The target is an ESAT-6-like protein from Actinomyces graevenitzii, or possibly one domain of it.

Target sequence: MIISANIDELESNSARASRLCGSIRADAQALDSALKALQSSWKGQAATQAAACEHEWAQAQNQVNTCLEHISLALGNAATTYSSTEAQVRSQFVMR

The starting design is a 64-residue minibinder with two helices: MSEEERSEEEEREEKKATPVGIAERLIEKFEELRELGVISEKASEEAKNHIAFFEGLIEKVRKL

Predicted starting complex, target first:
Amino acid sequence: MIISANIDELESNSARASRLCGSIRADAQALDSALKALQSSWKGQAATQAAACEHEWAQAQNQVNTCLEHISLALGNAATTYSSTEAQVRSQFVMR
Amino acid sequence: MSEEERSEEEEREEKKATPVGIAERLIEKFEELRELGVISEKASEEAKNHIAFFEGLIEKVRKL
């Protein structure tokens, strides 16, 4: 095996990056939940500002997930069985 | 006013679960992702844009 040393280096950083992508996805969901909880815990202007922040995040979250999918594919995880950018993300904003 | 004494666990848990704490973790993870040097220049720029978004979000939440 002539090229195994170079593969080991790439796998180390690539494995770390792949785990980071998964960890980022989890935090993205946690952020969405935390913003919704914040808006429920507060009243008045604070609740309104929390709802606005959640709305901005809901709009950006699709772009973050798409970015992570592209990174995962580039890291050699081409066997991603599901790289569908499902545009069926149903963002529901909380009125009030 | 949060003048109540809080345990270290409560303070750590509050920081970890708050939008600010989560967004700070996201910033750190995107920065680490860029530093590993295994993503394309385009993906690195997108990550940088996401970092800027989270910094702005933190600022808005802190004004609450």

The site is almost entirely helical. Nonpolar target residues such as Leu20, Ile24, Leu31, Trp57, Val64 and Ile71 run along it, accompanied by charged Arg16, Asp27 and Glu56, with Trp42 in a loop. Every structure and every effect on binding described here comes from computation rather than laboratory measurement. Each step makes one or more swaps in the running best, which at first is the starting design.

How does the binder fare with Ile22→Leu + Val38→Ser + Phe53→Tyr + Phe54→Met?

Prediction: It scores far below the start. Ser38 in the binder's loop gives up valine's packing on target Asn13 and Leu75, and Tyr53 in the second helix loses target Glu56, Trp57 and Ala60. Leu22 no longer reaches the target's Asp27, nor Met54 its Leu31. The combined loss of packing is the likely cause.

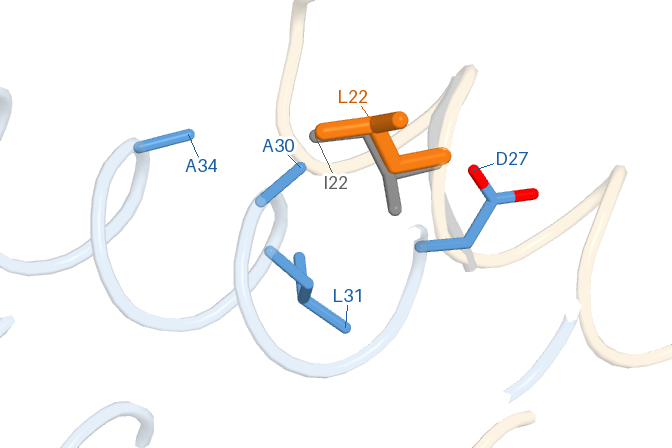
Ile22→Leu is shown with the old side chain in gray, the new one in orange, and target Asp27, Ala30, Leu31 and Ala34 in blue. Dashes in these pictures mark polar contacts in a single prediction; the text follows the consensus of the predictions, so the two can differ.

What comes of Glu10→Gln + Glu14→Arg + Ala43→Gln + His50→Phe?

Prediction: This design scores above the start and becomes the running best. In the binder's second helix, Phe50 meets the same target residues as histidine did, Gln63, Val64 and Cys67, while Gln43 stays against target Ile71. Positions 10 and 14 have no stable contact before or after. A more hydrophobic ring may suit that largely nonpolar patch, but no swap is tested alone.

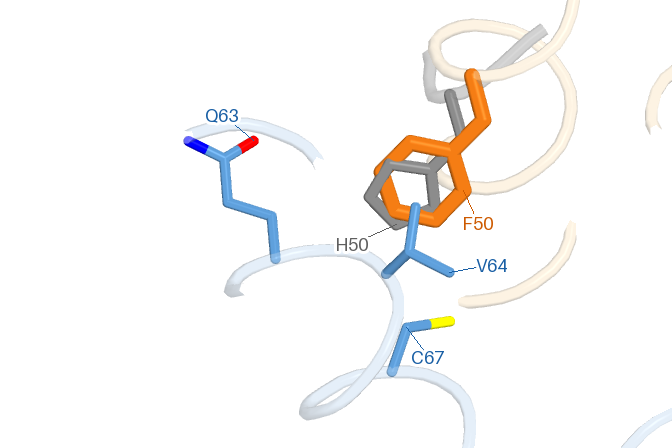
His50→Phe appears beside target Gln63, Val64 and Cys67.

With those four swaps carried forward, what does Glu41→Pro do?

Prediction: It scores about level with the running best and is not kept. Neither side chain at this position in the second helix engages the target. The salt bridge from binder Glu32 to target Arg16 disappears, at no evident cost.

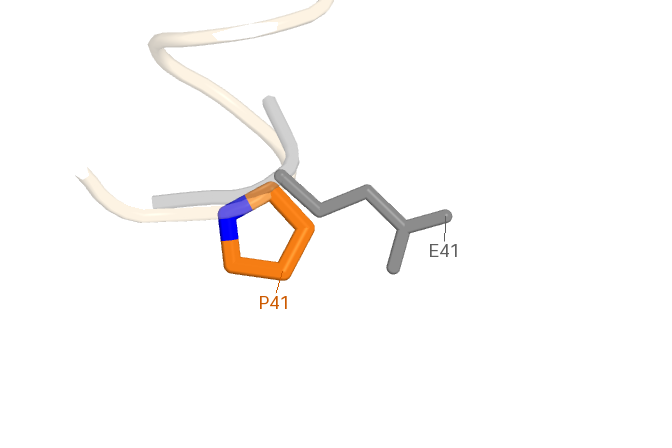
Glu41→Pro is shown with no target residue near enough to draw.

Where does Glu32→Ala + Gln43→Lys + Phe53→Asp + Lys60→Thr land?

Prediction: It scores far below the running best. The binder cannot be placed reliably, so its new contacts are unknown. Previously, Glu32 and Lys60 paired with target Arg16 and Glu56, Gln43 touched target Ile71, and Phe53 lay against target Glu56, Trp57 and Ala60. Trading that ring for an acid next to another acid is one plausible problem.

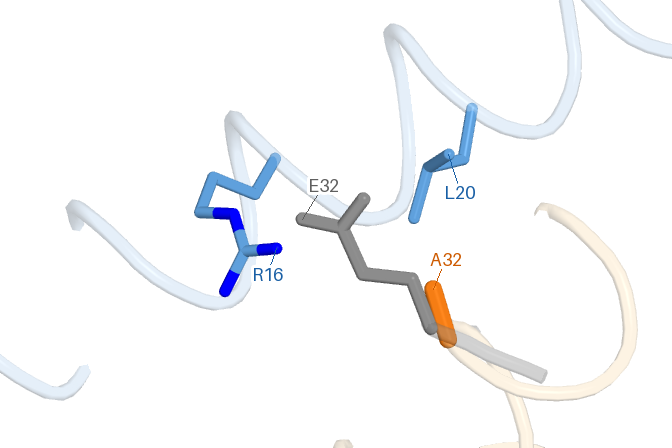
Glu32→Ala is drawn with target Arg16 and Leu20.

What happens with Ala17→Glu + Pro19→Lys + Ile22→Lys + Phe30→Trp, all in the first helix?

Prediction: The variant scores below the running best. Trp30 keeps phenylalanine's partners and adds target Cys67, while Glu17 loses a faint touch on target Ala34. Both lysines lie on nonpolar surface, Lys19 at target Ala34, Leu35 and Leu38, and Lys22 at target Ala30, Leu31 and Ala34. Binder Phe54 also leaves target Leu31, and binder Arg25 loses its salt bridge. Charge on an oily patch or the bulkier ring could be responsible.

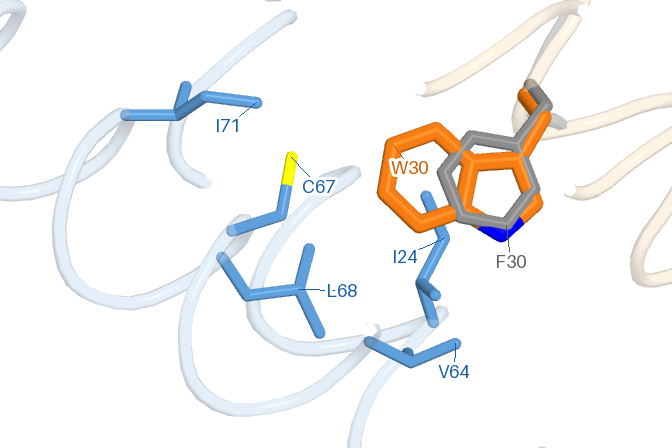
Phe30→Trp sits among target Ile24, Val64, Cys67, Leu68 and Ile71.

How does Ile22→His + Arg25→Tyr + Leu26→Phe + Leu36→His compare?

Prediction: It scores far below the running best, and no dependable arrangement of the complex emerges. Binder Ile22 and Leu26 had both packed against target Asp27 and Leu31, Arg25 had paired with that aspartate, and Leu36 had covered target Asn13, Arg16 and Ala17. Four new rings may fit this face poorly, though there are no contacts to confirm it.

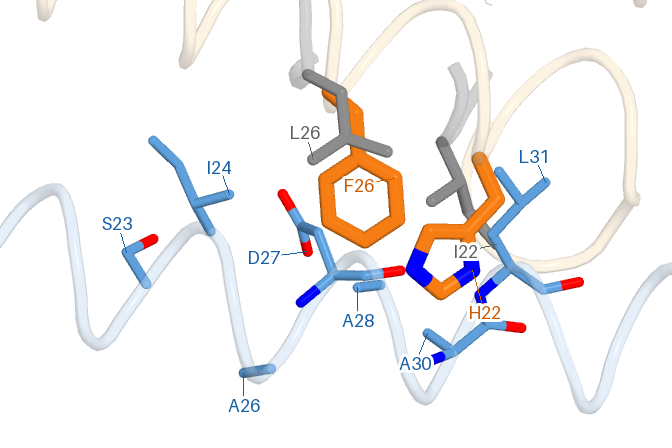
Leu26→Phe and Ile22→His are laid onto the earlier design's pose near target Ile24, Asp27, Ala30 and Leu31.

What is the effect of Phe30→Leu + Glu32→Asp + Leu33→Ile + Phe50→Glu?

Prediction: The result scores below the running best. Leu30 holds target Ile24 but loses Val64 and Leu68, and Asp32 no longer bridges to target Arg16. Glu50 keeps the ring's partners, which puts a charge beside target Val64. New contacts, including Ile33 with target Ile71 and a hydrogen bond from binder Glu46 to target His70, apparently cannot make up for the two missing rings.

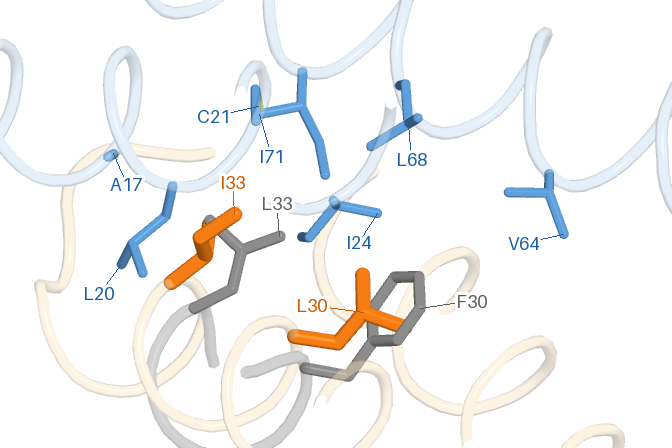
Leu33→Ile and Phe30→Leu appear with target Ala17, Leu20, Ile24, Val64, Leu68 and Ile71.

What about Gln43→Glu + Glu46→Lys + Leu57→Tyr + Leu64→Arg?

Prediction: This set scores below the running best. The binder's last residue, Leu64, had rested on target Trp42, Gln49 and Ala50, whereas arginine finds no lasting partner. Tyr57 exchanges target Leu31 for Leu35, and positions 43 and 46 keep their contacts. Losing the nonpolar packing at the chain's end may contribute.

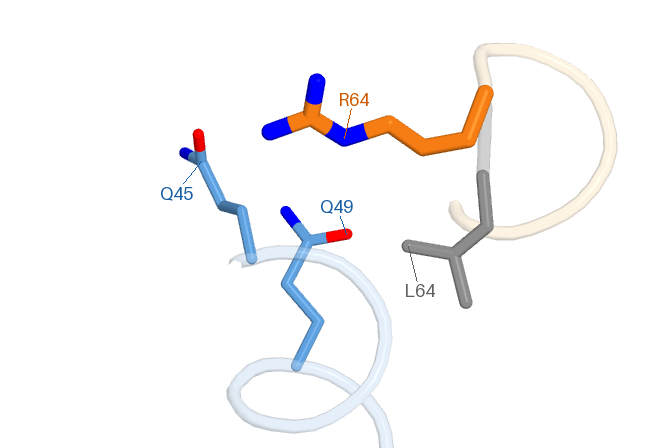
Leu64→Arg is shown near target Gln45 and Gln49, with the old binder laid onto the new pose.

How does the design respond to Ile22→Val + Leu26→Tyr + Glu32→Lys + Leu64→Ile?

Prediction: It scores far below the running best. Tyr26 reaches target Ala28 and Trp57 but leaves Leu31, and the smaller Val22 loses target Ala30. Lys32 forfeits the bridge to target Arg16, whose charge it now shares, while Ile64 trades target Ala50 for Ala46. Altered packing around target Leu31 and charge repulsion are both possible causes.

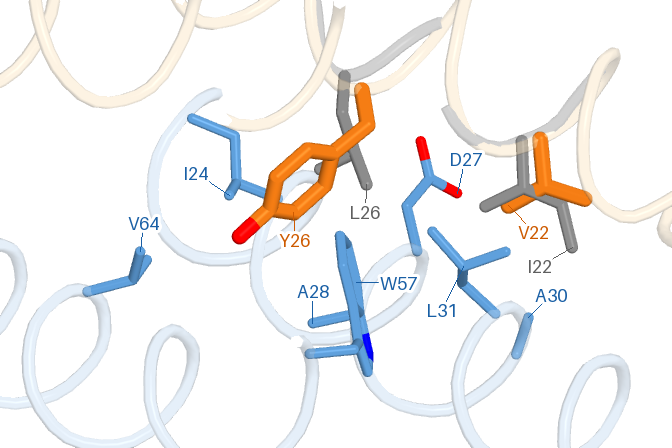
Leu26→Tyr and Ile22→Val are drawn against target Ile24, Asp27, Ala28, Ala30, Leu31 and Trp57.

What does Thr18→Val do on its own?

Prediction: It scores above the running best and takes its place. Valine, like threonine, only grazes target Ala34, so direct contact does not explain the gain. Earlier in the first helix, however, binder Arg12 and Lys16 now meet target Trp42, and binder Lys15 meets target Ser41. Replacing a hydroxyl with a methyl may help this stretch settle against the target.

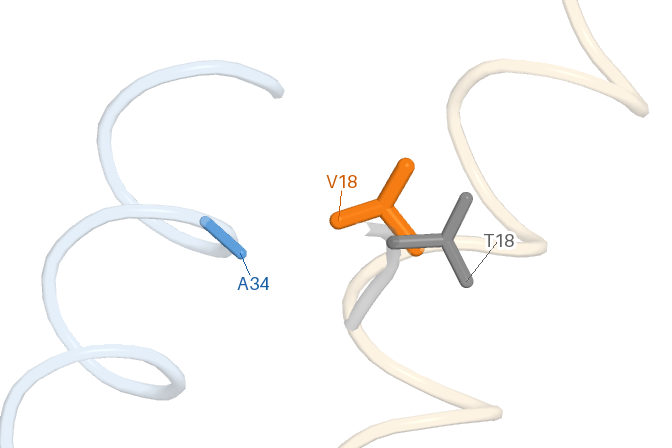
Thr18→Val is shown next to target Ala34.

With Val18 carried forward, how does Arg25→Gly fare?

Prediction: The two designs score about the same, and the running best stands. Glycine removes the salt bridge to target Asp27, which suggests that this pair adds little, perhaps because binder Lys29 also pairs with that aspartate.

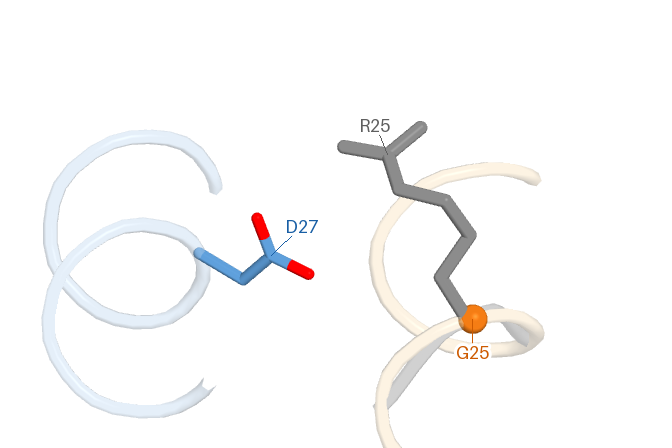
Arg25→Gly appears with target Asp27.

What follows from Glu32→Ile?

Prediction: The variant scores on a par with the running best and is not adopted. Isoleucine preserves the packing on target Leu20 without the bridge to target Arg16. That charge pair seems dispensable, so its loss alone is unlikely to explain the earlier drops involving binder position 32.

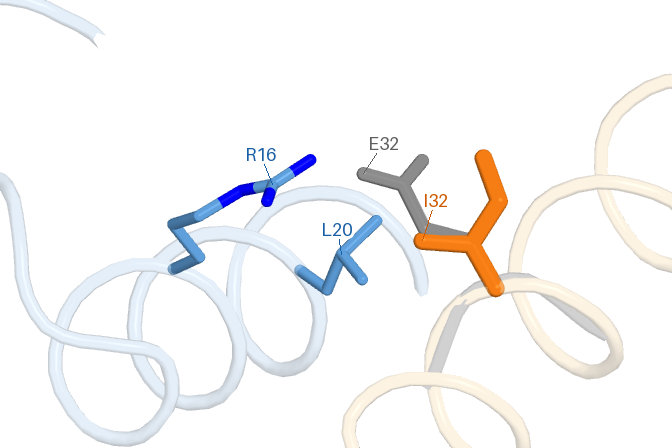
Glu32→Ile is shown beside target Arg16 and Leu20.

Where does Leu26→Phe + Lys29→Arg + Phe30→Arg + Leu64→Ala leave the design?

Prediction: It scores far below the running best. Arg30 makes no stable contact where phenylalanine had covered target Ile24 and Val64. Phe26, like tyrosine before it, leaves target Leu31 for Ala28 and Trp57. Arg29 largely reproduces lysine's interactions, while Ala64 keeps target Trp42 but loses Gln49 and Ala50. Binder Leu36 also loses its backbone hydrogen bond to target Asn13. Disruption of the nonpolar center is the likeliest explanation.

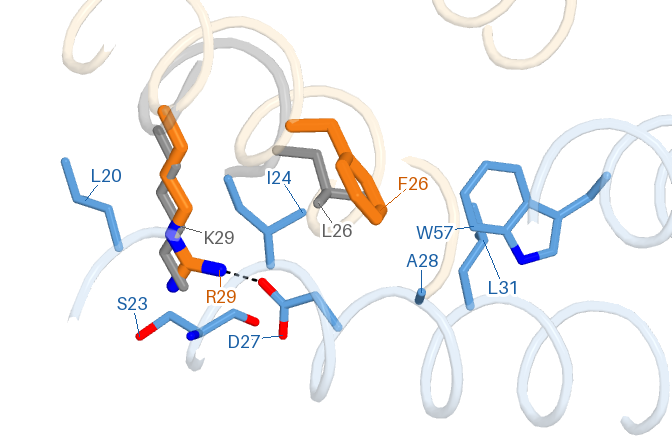
Lys29→Arg and Leu26→Phe appear with target Leu20, Ser23, Ile24, Asp27, Leu31 and Trp57.

What results from Gln10→Glu + Val18→Thr + Gln43→Ala + Phe50→His?

Prediction: Restoring these four starting residues scores below the running best. His50 touches target Gln63 and Val64 but misses Cys67, and binder residues 12, 15 and 16 let go of target Ser41 and Trp42. This agrees with the idea that Val18 supports those contacts, although the swaps cannot be separated here.

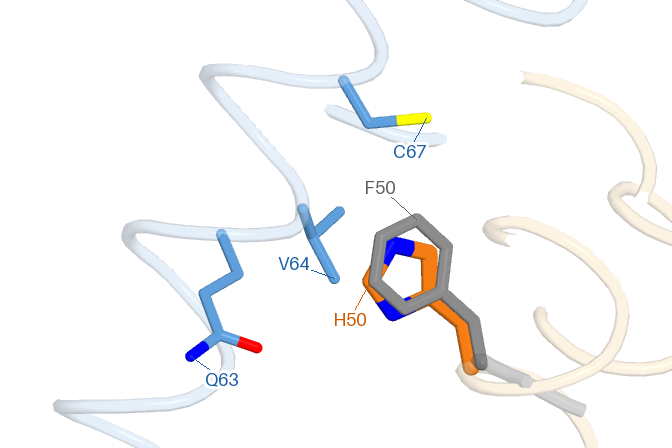
Phe50→His is drawn with target Gln63, Val64 and Cys67.

How does Phe30→Val alone compare?

Prediction: This single swap scores far below the running best. Phenylalanine had spanned target Ile24 and Val64, whereas valine merely brushes the first. Farther away, binder Arg12 and Lys15 lose target Trp42 and Ser41. The step isolates position 30 as important, probably because the ring fills a space that a short, branched side chain cannot.

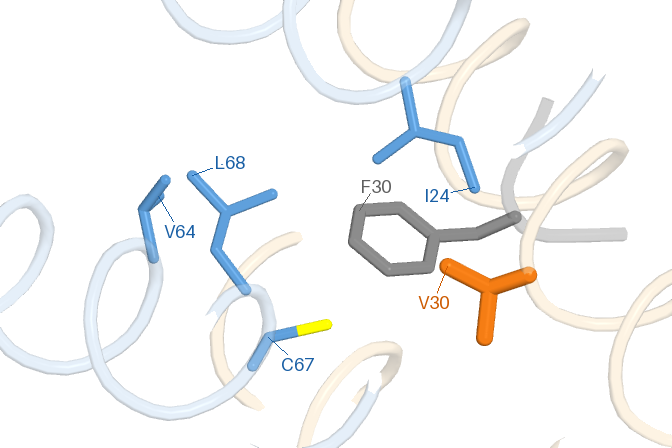
Phe30→Val sits among target Ile24, Val64, Cys67 and Leu68.

What happens with Pro19→Leu + Phe30→Ile + Leu36→Ile + Ile39→Val?

Prediction: The combination scores below the running best. Ile30 retains target Ile24 but not Val64, and Ile36 keeps its packing without the backbone hydrogen bond to target Asn13. Leu19 trades target Leu38 for Leu31, and Val39 stays on target Ile71. Although binder residues 12, 15 and 16 gain contacts, the missing ring at position 30 may again matter more.

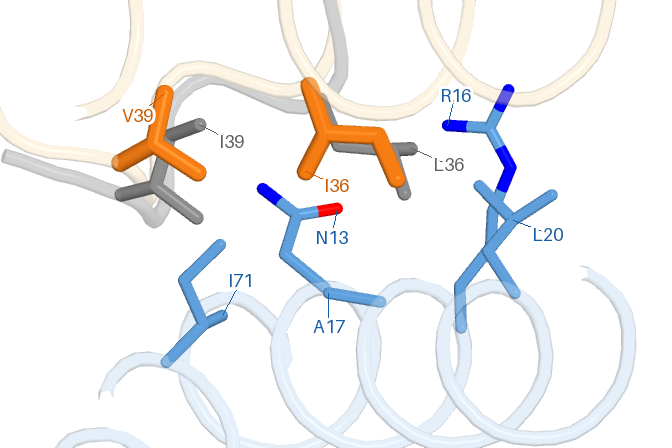
Leu36→Ile and Ile39→Val appear with target Asn13, Arg16, Ala17, Leu20 and Ile71.

What is the effect of Glu28→Ala?

Prediction: It scores about even with the running best, which is retained. Neither residue at this first-helix position holds a contact with the target, so there is presumably little to gain or lose.

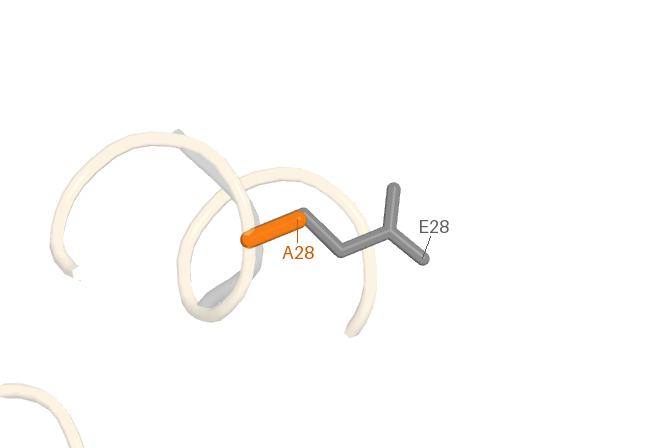
Glu28→Ala is shown without target residues, none being close enough to draw.

How does Arg6→Leu turn out?

Prediction: The score is essentially unchanged, and the swap is set aside. Near the start of the binder's first helix, neither the charged nor the nonpolar side chain engages the target.

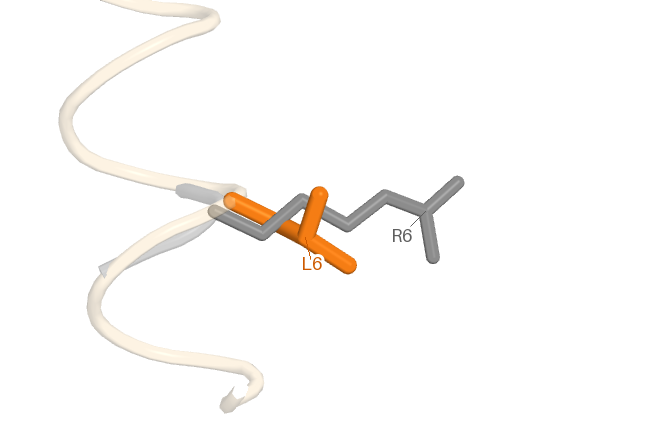
Arg6→Leu appears with no target residue within drawing range.

What comes of Leu36→Tyr + Phe53→Leu + Phe54→Tyr + Lys60→Ala?

Prediction: This variant scores below the running best. Target Glu56 loses both its salt bridge with binder Lys60 and its packing with position 53, although Leu53 still meets target Trp57 and Ala60. Tyr36 adds target Leu20, and Tyr54 stays on target Leu31 and Trp57, bringing a hydroxyl to nonpolar surroundings. Either the lost contacts or the added polarity could account for the drop.

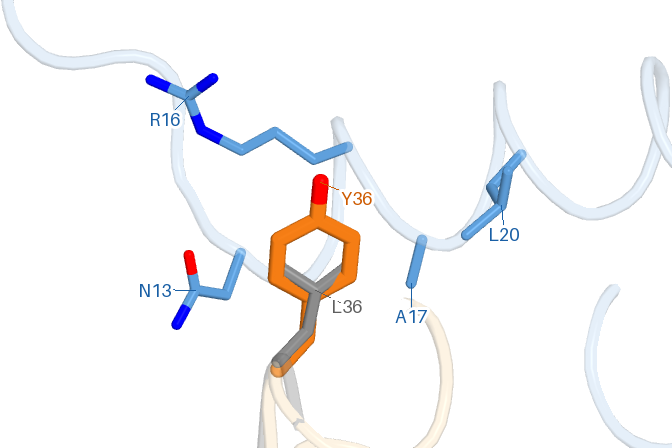
Leu36→Tyr is drawn beside target Asn13, Arg16, Ala17 and Leu20.

The best design overall carries Glu10→Gln + Glu14→Arg + Thr18→Val + Ala43→Gln + His50→Phe. It scores far above the start, and its interface is predicted with confidence.

Final sequence: MSEEERSEEQERERKKAVPVGIAERLIEKFEELRELGVISEKQSEEAKNFIAFFEGLIEKVRKL

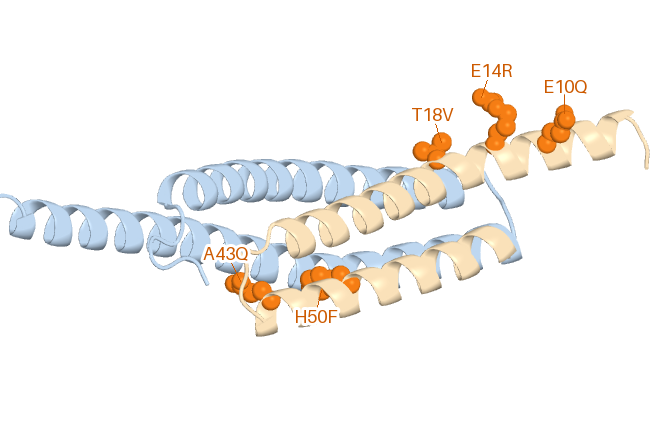
The whole final complex shows the target in pale blue, the binder in pale orange, and the side chains that differ from the start as orange spheres.

Against this target, the predictions favor a closely fitted nonpolar face across both binder helices. The clearest preference is phenylalanine at binder position 30, over target Ile24 and Val64: valine alone is very costly there, and every design with another replacement also scores lower. Valine at binder position 18 is the one isolated gain, apparently helping the first helix reach target Ser41 and Trp42.

Evidence from grouped swaps is less certain. It favors aliphatic Ile22 and Leu26 against target Leu31, Phe50 beside target Val64 and Cys67, and Phe53 and Phe54 on target Trp57. Toward the ends of the site, it supports keeping binder Leu36 at target Asn13 and binder Leu64 at target Trp42.

The salt bridges from binder Arg25 and Glu32 can each be removed with little change in predicted binding, while those from binder Lys29 and Lys60 are never tested alone. Single swaps away from the interface, at binder positions 6, 28 and 41, make little difference. The predictions argue against charged residues on the nonpolar face, aromatic rings at binder position 26, and smaller side chains in place of the binder's interface phenylalanines.